The target was a protein from Bacillales containing a MerR-type helix-turn-helix domain. Its binding site ran across a largely helical surface, where hydrophobic and polar side chains mingled, and into a neighboring loop.

The target sequence, possibly one domain of the protein: MVVVKIGEYADLTGISKDTIRYYEKIGLLEPEIKNKHRNYKDNDAILINTIIKLKQTGFSLLEIKILFDWSKNLDQHKKLTQMEIQNVLQIKEIFQNKYAQIEQQENHIKQIKQVLLNANHKMEQLLERNKG

The starting design, a 65-residue minibinder: SDELRKEIFSLAEELLEYYEDDPLAYGVVGFIYIFVRRNGGKLSEETLEIFLEILKELREAAKNQ

Modelled complex:
């Protein structure tokens, strides 16, 4: 496990120092503080890249925070508290909404494919009428 | 089990590299990796088996491309 300073971490992850500090402020990134210095682990690069990728697919930072907050301090060998049950219900809703969003995008792509197929048929018809 | 977690980490690291240009697949794999890493032995064997099955399905999808 490699520990690096914020400047090296920004270069490693490809995001700005300001974004890294914002993720820390809202609790998405929890660097180790040692001798009054923030140290970032190389496995935190996977976390940041995952956040970036999820944002690219349309998750909000709030939704991403909810997902990753659920992943902390979970013990499946203990009975869930009422608060933990509420968190699972929120996560279920997030997944259901994302699934519906992806389904709508898939249908839109299918429609665009049909437009292109129909346009190509029209071009074929023009070529046939101008044979000669 | 420690064996299931090790298998999940190994497969996830492979898939993160493969899916670097597929944000949704990367996001799913990355979330599983972080989830399992953060919770250690507190996750049930059933949960670990579900995560491993998801990763194996993503690996099969990669082979069919």
């Amino acid at each position: 496990m490699v520990v690096v300073k914020i400047g090296e971490y920004a270069d490693l992850t490809g995001i700005s120092k300001d974004t890294i500090r914002y993720y820390e402020k809202i609790g998405l990134l929890e660097p180790e503080i040692k001798n009054k210095h923030r140290n970032y682990k190389d496995n935190d690069a996977i976390l940041i890249n995952t956040i970036i990728k999820l944002k690219q697919t349309g998750f909000s930072l709030l939704e991403i925070k909810i997902l990753f907050d659920w992943s902390k301090n979970l013990d499946q060998h203990k009975k869930l508290t009422q608060m933990e049950i509420q968190n699972v219900l929120q996560i279920k809703e997030i997944f259901q909404n994302k699934y519906a969003q992806i389904e709508q995008q898939e249908n839109h792509i299918k429609q665009i494919k049909q437009v292109l197929l129909n346009a190509n048929h029209k071009m074929e018809q023009l070529l046939e009428r101008n044979k000669g | 089990s420690d064996e299931l977690r090790k298998e999940i980490f190994s497969l996830a690291e492979e898939l993160l590299e493969y899916y670097e240009d597929d944000p949704l697949a990367y996001g799913v794999v990355g979330f599983i990796y972080i989830f399992v890493r953060r919770n250690g032995g507190k996750l049930s064997e059933e949960t670990l088996e579900i995560f491993l099955e998801i990763l194996k399905e993503l690996r099969e999808a990669a082979k069919n491309q």

The binder's second helix made most of the contacts, while the following loop and the start of the third helix met the target around its Gln76. All structures and binding outcomes here were computed, not measured. Each round mutated the parent sequence, meaning the best design up to that point.

## Round 1: Gly27Tyr + Gly30Phe

Two glycines in the binder's second helix became aromatic. Both had grazed the target's Thr50, and Gly27 also its Lys53 and Leu54. As far as predicted binding went, the pair was highly detrimental.

The mutant could not be placed confidently on the target. The glycines may have let the helix approach closely, leaving no room for two rings.

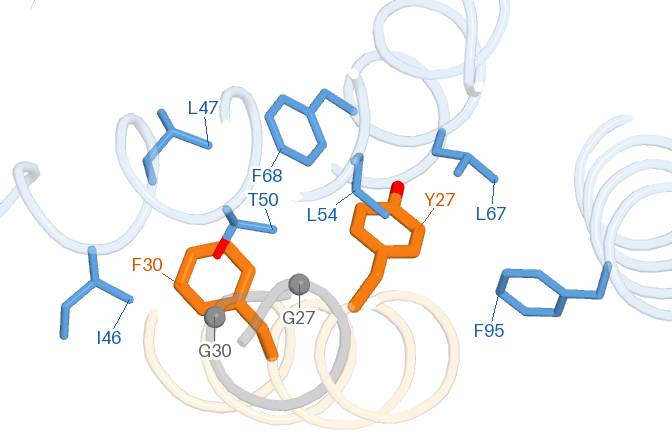
Gly27Tyr + Gly30Phe, with old residues in gray, new side chains in orange and target residues, including Thr50, Leu54 and Phe68, in blue. Here and below, any dashes link polar atoms that lie close in one sampled model; the description keeps to bonds found in a majority of the models.

## Round 2: Gly30His + Gly41Thr

The binder's Gly30 had brushed the target's Thr50, and Gly41, in the loop, had just reached the target's His77. Introducing histidine and threonine brought a steep decline in predicted binding.

Again, no reliable complex emerged. Crowding at position 30 or strain in the loop could each have been responsible.

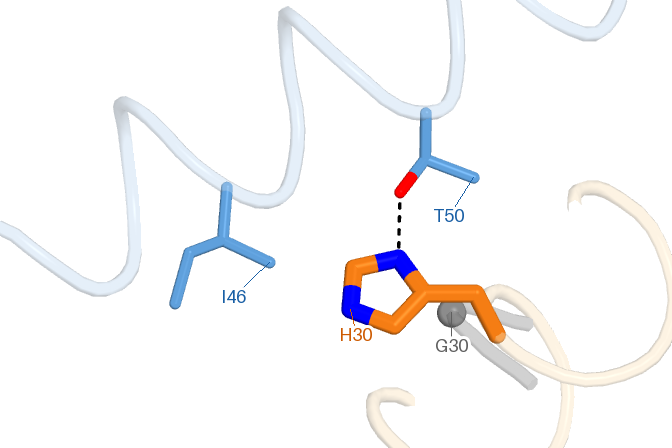
Gly30His beside the target's Ile46 and Thr50.

## Round 3: Tyr26Phe + Lys42Glu

Tyr26, on the binder's second helix, had rested against the target's Asn49, Thr50 and Lys53. The loop's Lys42 had touched the target's Leu74 and shared a backbone hydrogen bond with its Gln76. The verdict on the pair was reduced predicted binding.

Phe26 kept the tyrosine's partners, whereas Glu42 made no lasting contact. That pointed to the loop mutation as the likelier cause, although neither was tested alone.

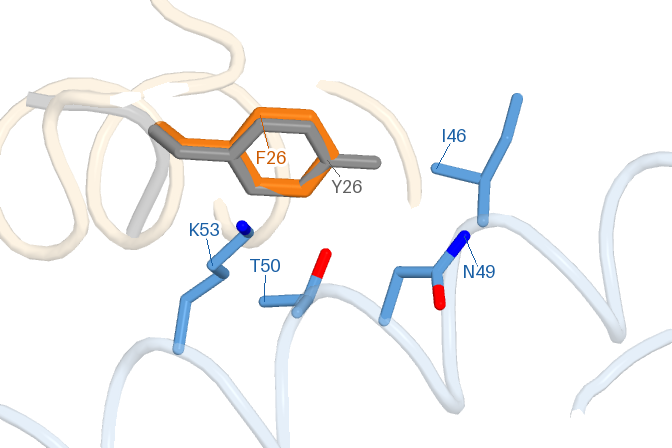
Tyr26Phe with the target's Asn49, Thr50 and Lys53.

## Round 4: Ser44Thr

Ser44, in the loop before the binder's third helix, had nestled against the target's Gln76, hydrogen bonding through both backbone and side chain. The Ser44Thr form was predicted to perform better than the parent sequence, and it was carried forward.

Threonine preserved those interactions, and the binder's Arg38 gained packing against the target's Ser71. The extra methyl group may have steadied the loop while leaving a hydroxyl available for bonding.

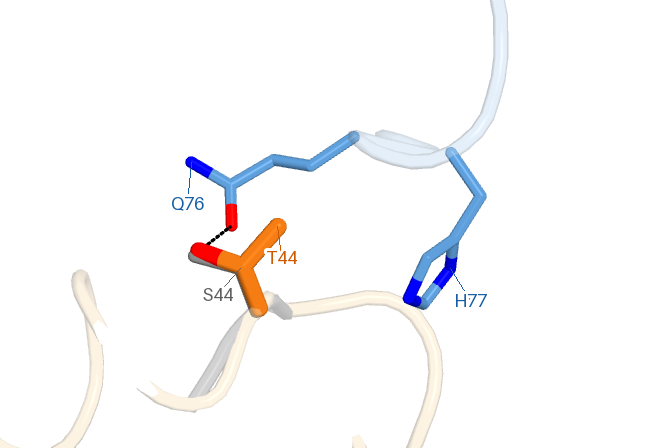
Ser44Thr next to the target's Gln76 and His77.

## Round 5: Leu24Asn + Phe35Met

Early in the binder's second helix, Leu24 had contacted the target's Thr57 and Ile102. Farther along, Phe35 had lain against the target's Trp70, Ser71 and Leu74. For modelled binding, these mutations were strongly detrimental.

Asn24 lost the target's Ile102, Met35 traded its Leu74 for Phe68, and the binder's Arg38 lost its hydrogen bonds. Disturbing hydrophobic packing at both ends of the helix probably accounted for the drop.

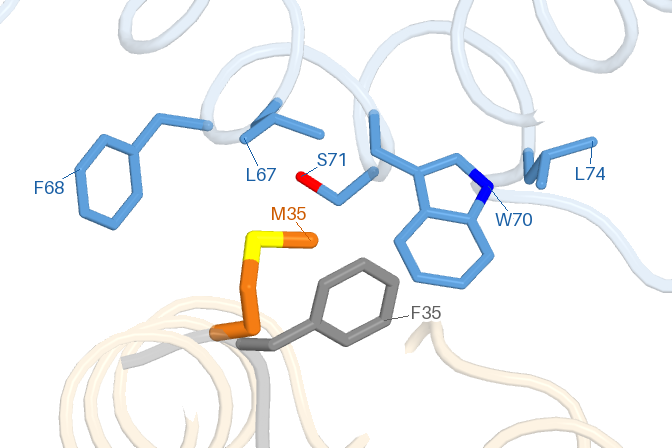
Phe35Met among the target's Phe68, Trp70, Ser71 and Leu74.

## Round 6: Tyr26Ser + Ile34Leu

The binder's Tyr26 had covered the target's Asn49, Thr50 and Lys53, while Ile34, two turns along, sat against the target's Ile46, Leu47 and Phe68. Making both substitutions produced a large decline in predicted binding.

Ser26 reached only Lys53 on the target. Leu34 kept its partners and added the target's Thr50, but the binder's Phe31 and Arg38 shed contacts. Losing the ring seemed the simplest explanation, though leucine's different branching may also have shifted the helix.

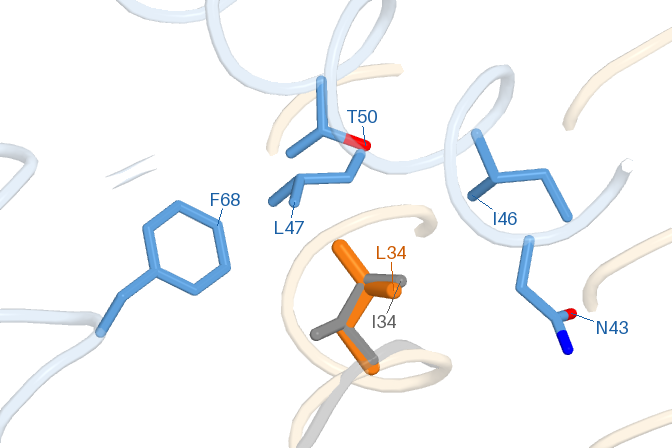
Ile34Leu with the target's Ile46, Leu47, Thr50 and Phe68.

## Round 7: Leu16Arg + Ile34Trp

Leu16, on the binder's first helix, had shared the target's Ile46 with Ile34, which also touched the target's Leu47 and Phe68. The computed verdict was greatly reduced binding.

No trustworthy binding arrangement was found. A charge beside this hydrophobic patch, an oversized ring within it, or both could have spoiled the fit.

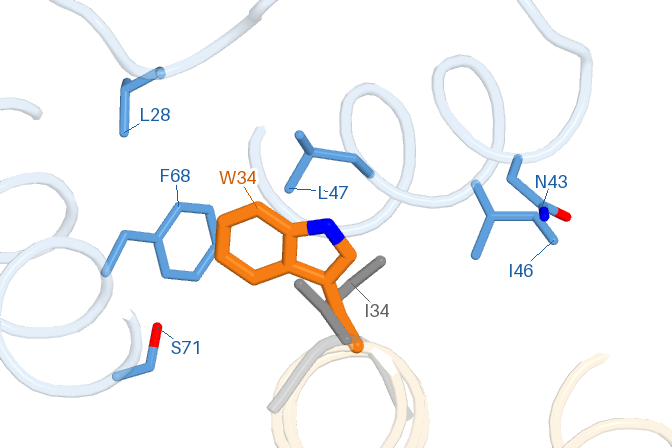
Ile34Trp near the target's Ile46, Leu47 and Phe68.

## Round 8: Phe35Glu

This mutation put an acid in place of the binder ring that had met the target's Trp70, Ser71 and Leu74. Against the target, the Phe35Glu form was expected to perform worse than the parent sequence.

Glu35 hydrogen bonded to the target's Ser71 and touched its Phe68, but left Trp70 and Leu74. The binder's Phe31 and Arg38 also lost interactions. A new polar bond apparently could not replace the ring's broad nonpolar surface.

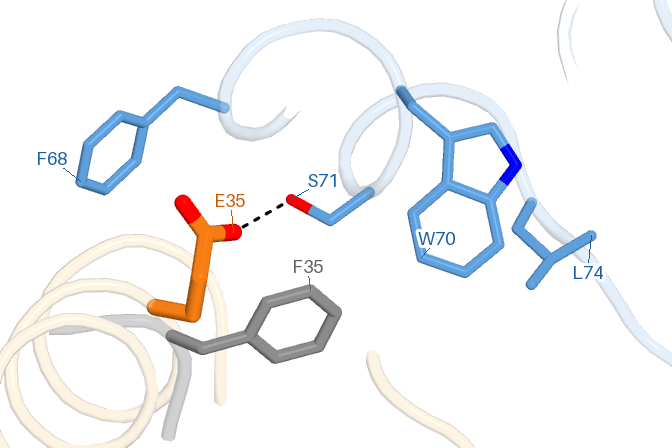
Phe35Glu alongside the target's Phe68, Trp70, Ser71 and Leu74.

## Round 9: Phe35His + Arg38His

Histidines replaced the binder's Phe35, which had contacted the target's Trp70, Ser71 and Leu74, and Arg38, one turn away. That arginine had hydrogen bonded to the target's Ser71 and Phe68 backbone, close to its positively charged Lys72. In terms of predicted binding, the combination was detrimental.

His35 formed hydrogen bonds with the target's Ser71 but lost the hydrophobic partners, and His38 found no consistent contact. A smaller, polar ring seemed a poor substitute for phenylalanine, though the two effects could not be separated.

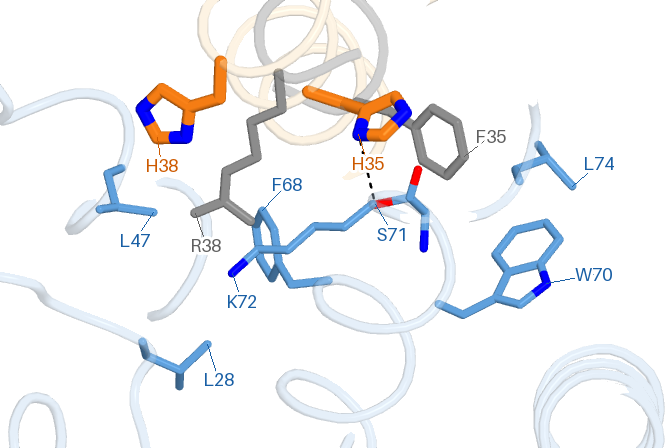
Phe35His + Arg38His with the target's Phe68, Trp70, Ser71, Lys72 and Leu74.

## Round 10: Leu24Pro + Gly41Asp

The binder's Leu24 had spanned the target's Thr57 and Ile102, while Gly41 skimmed the target's His77. Introducing proline and aspartate gave a decline in modelled binding.

Pro24 no longer reached the target's Ile102, Asp41 had no stable partner, and the binder's Phe31 and Phe35 each lost some packing. Proline's short reach and the loss of a flexible glycine were both plausible causes.

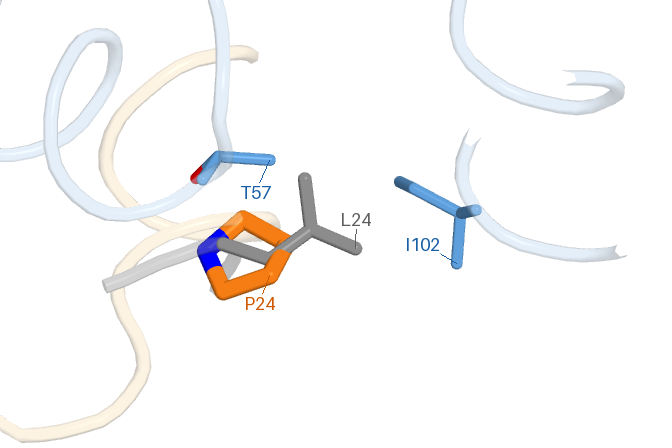
Leu24Pro beside the target's Thr57 and Ile102.

## Round 11: Tyr26Phe + Arg38Asp

The binder's Tyr26 had leaned on the target's Asn49, Thr50 and Lys53. Arg38 had bonded to the target's Phe68 backbone and Ser71 while pressing against its Lys72. The verdict was improved predicted binding, and this design became the parent sequence.

Phe26 held the same contacts, and Asp38 only grazed the target's Lys72. Nearby, the binder's Arg37 gained a salt bridge to the target's Asp44 and a hydrogen bond to its Asn43, which the binder's Tyr33 now touched too. Relieving repulsion with the lysine may have let the helix settle, even though the binder's Phe31 left the target's Trp70. Neither mutation could be credited alone.

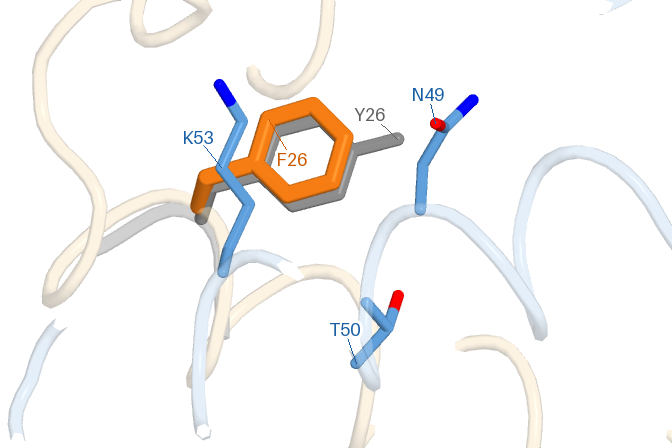
Tyr26Phe against the target's Asn49, Thr50 and Lys53.

## Round 12: Phe31Met + Phe35Val

Two rings on the binder's second helix were replaced. Phe31 had contacted the target's Leu67, Phe68 and Ser71, and Phe35 its Trp70, Ser71 and Leu74. As far as computed binding went, the swap was detrimental.

Met31 found the target's Leu54, Leu67 and Phe68, but Val35 scarcely reached its Ser71, and the binder's Tyr33, Ile34 and Arg37 lost some packing. Valine was probably too short to fill the ring's place.

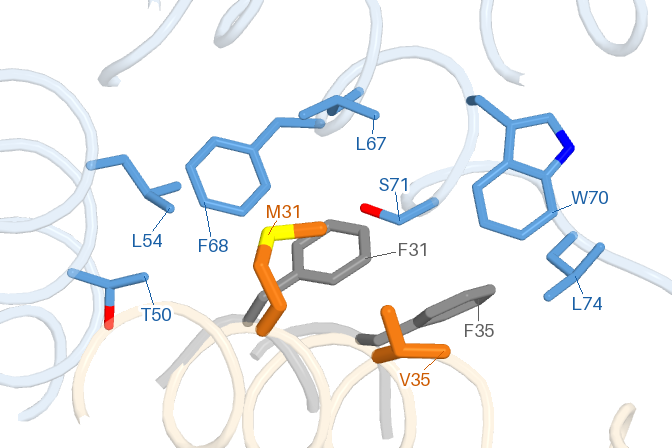
Phe31Met + Phe35Val among the target's Leu54, Leu67, Phe68, Trp70 and Ser71.

## Round 13: Arg37Gln + Lys42Met

The binder's Arg37 had engaged the target's Asn43 and Asp44, despite lying near its Lys41. In the binder's loop, Lys42 had touched the target's Asp75 and bonded backbone to backbone with its Gln76. With these mutations came a sharp decline in predicted binding.

The complex was too uncertain to interpret. Neutral glutamine could not have kept the salt bridge, which may have mattered, but methionine could also have upset the loop.

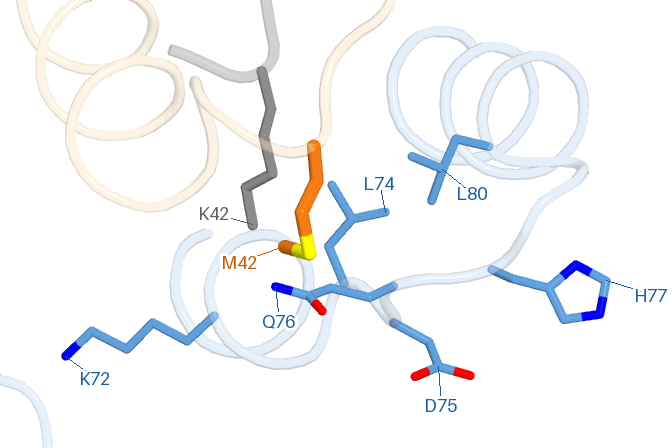
Lys42Met near the target's Leu74, Asp75, Gln76 and His77.

## Round 14: Glu20Asp + Phe31Trp

Glu20, in the binder's first loop, had hydrogen bonded through its backbone to the target's Lys53. Phe31 had sat against the target's Leu67, Phe68 and Ser71. The double mutant was predicted to perform worse than the parent sequence.

Asp20 added a salt bridge to the target's Lys53, and Trp31 bonded to the target's Leu67 backbone while touching its Phe68 and Trp70. However, the binder's Asn39 and Lys42 lost their hold on the target's loop. The larger ring may have gained local contacts at the expense of distant ones.

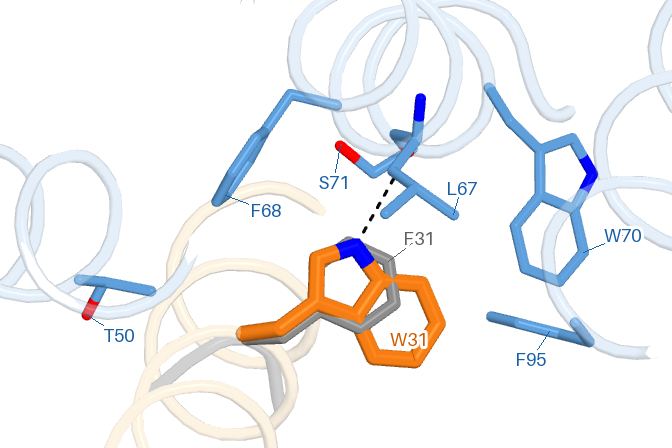
Phe31Trp with the target's Leu67, Phe68, Trp70 and Ser71.

## Round 15: Phe31Tyr + Arg37Lys

These mutations added a hydroxyl to the binder's Phe31, beside the target's Leu67, Phe68 and Ser71, and shortened Arg37, the partner of the target's Asn43 and Asp44. The modelled verdict was reduced binding.

Tyr31 kept its packing and added a hydrogen bond to the target's Leu67 backbone. Lys37 lost both the salt bridge and the hydrogen bond, suggesting that arginine's reach and forked tip mattered beyond its charge.

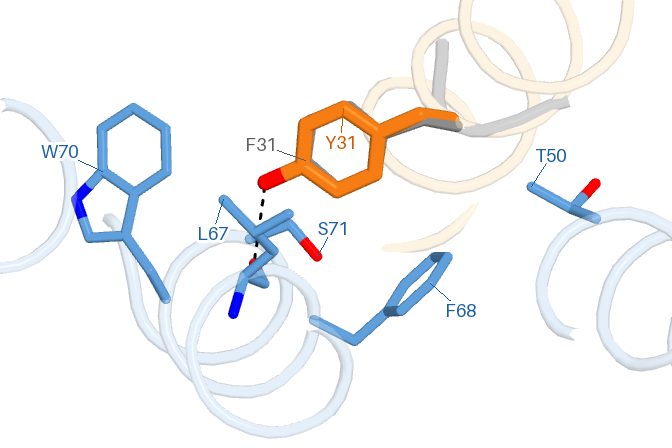
Phe31Tyr beside the target's Leu67, Phe68 and Ser71.

## Round 16: Leu24Asp

The binder's Leu24, which had rested on the target's Thr57 and Ile102, was now changed alone. Against the target, the Leu24Asp form was computed to perform worse than the parent sequence.

Like asparagine and proline before it, aspartate kept the target's Thr57 but lost its Ile102. The position seemed to need a nonpolar side chain long enough to reach both.

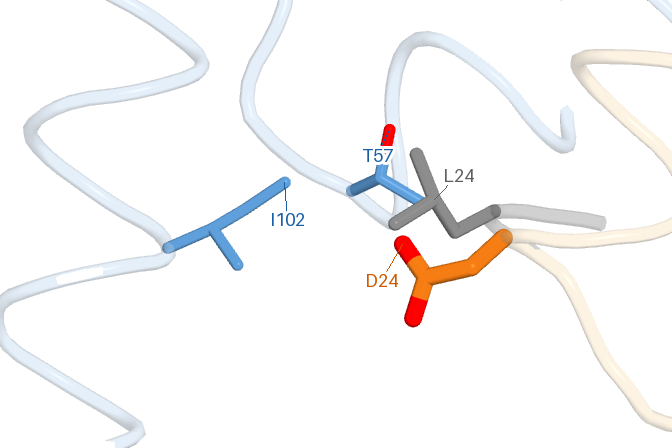
Leu24Asp next to the target's Thr57 and Ile102.

## Round 17: Gly41Asn

Gly41, in the binder's second loop, had made only glancing contact with the target's His77. For predicted binding, replacing it with asparagine was detrimental.

That light contact remained, but the binder's Asn39 lost its hydrogen bond to the target's Leu74 backbone. Glycine may have allowed a turn that positioned its neighbors, which would also fit the earlier threonine and aspartate variants.

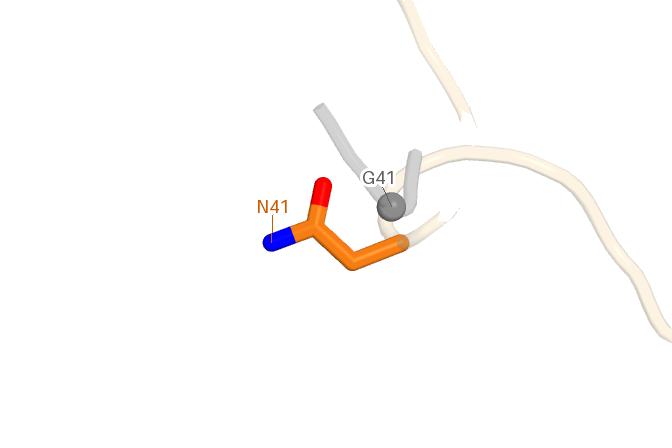
Gly41Asn, with no target residue near enough to be drawn.

## Round 18: Glu20Lys + Lys42Ser

Both binder loop residues had made backbone hydrogen bonds, Glu20 to the target's Lys53 and Lys42 to its Gln76, with Lys42 also touching the target's Asp75. Introducing the pair led to a decline in expected binding.

Those contacts all survived, so they did not explain the result, although the binder's Asn39 again lost its bond to the target's Leu74. Repulsion between the new Lys20 and the target's Lys53 was one possibility.

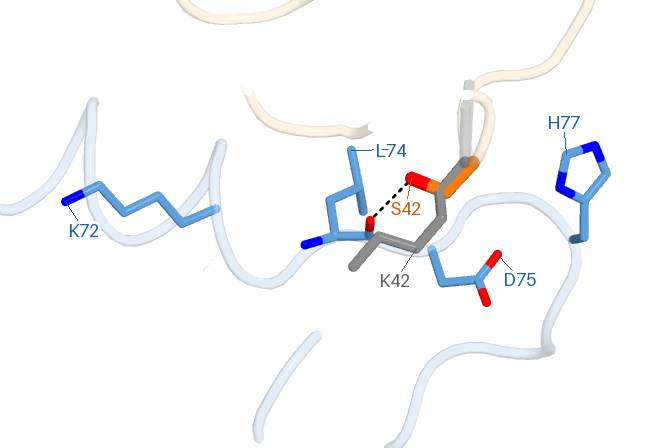
Lys42Ser with the target's Lys72, Leu74, Asp75 and His77.

## The final design and what the predictions favored

The best design came from round 11 and carried Tyr26Phe + Arg38Asp + Ser44Thr. It was predicted to bind far better than the starting design, with a confidently modelled interface.

Its sequence: SDELRKEIFSLAEELLEYYEDDPLAFGVVGFIYIFVRDNGGKLTEETLEIFLEILKELREAAKNQ

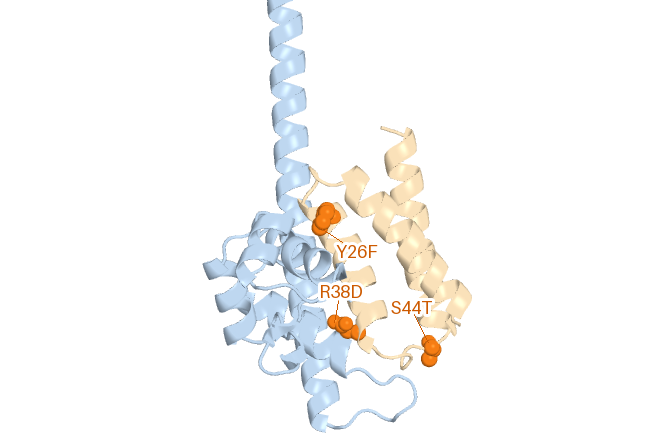
The whole final complex, with the target in pale blue, the binder in pale orange and the side chains of Tyr26Phe + Arg38Asp + Ser44Thr as orange spheres.

The predictions favored a hydrophobic face along the binder's second helix. It had leucine at 24 to reach the target's Ile102, an aromatic ring at 26 over the target's Asn49, Thr50 and Lys53, and phenylalanines at 31 and 35 along the target's stretch from Leu67 to Leu74. The binder's Ile34 and first-helix Leu16 covered the patch around the target's Ile46.

Polar contacts framed that face. The preferred binder had arginine at 37 for the target's Asn43 and Asp44, and threonine at 44, which joined Thr47 and the Lys42 backbone in holding the target's Gln76. Near the target's Lys72, aspartate was favored over arginine at binder position 38, at least alongside Phe26.

The predictions argued against bulky replacements for the binder's Gly27 and Gly30, though these were tried only in double mutants, and against replacing Gly41. They also disfavored short or polar side chains at 24 and 35. Several variants gained a hydrogen bond and still fell behind in predicted binding, so a new bond seemed a poor trade whenever it cost existing packing, the Arg37 salt bridge or the grip on the target's loop.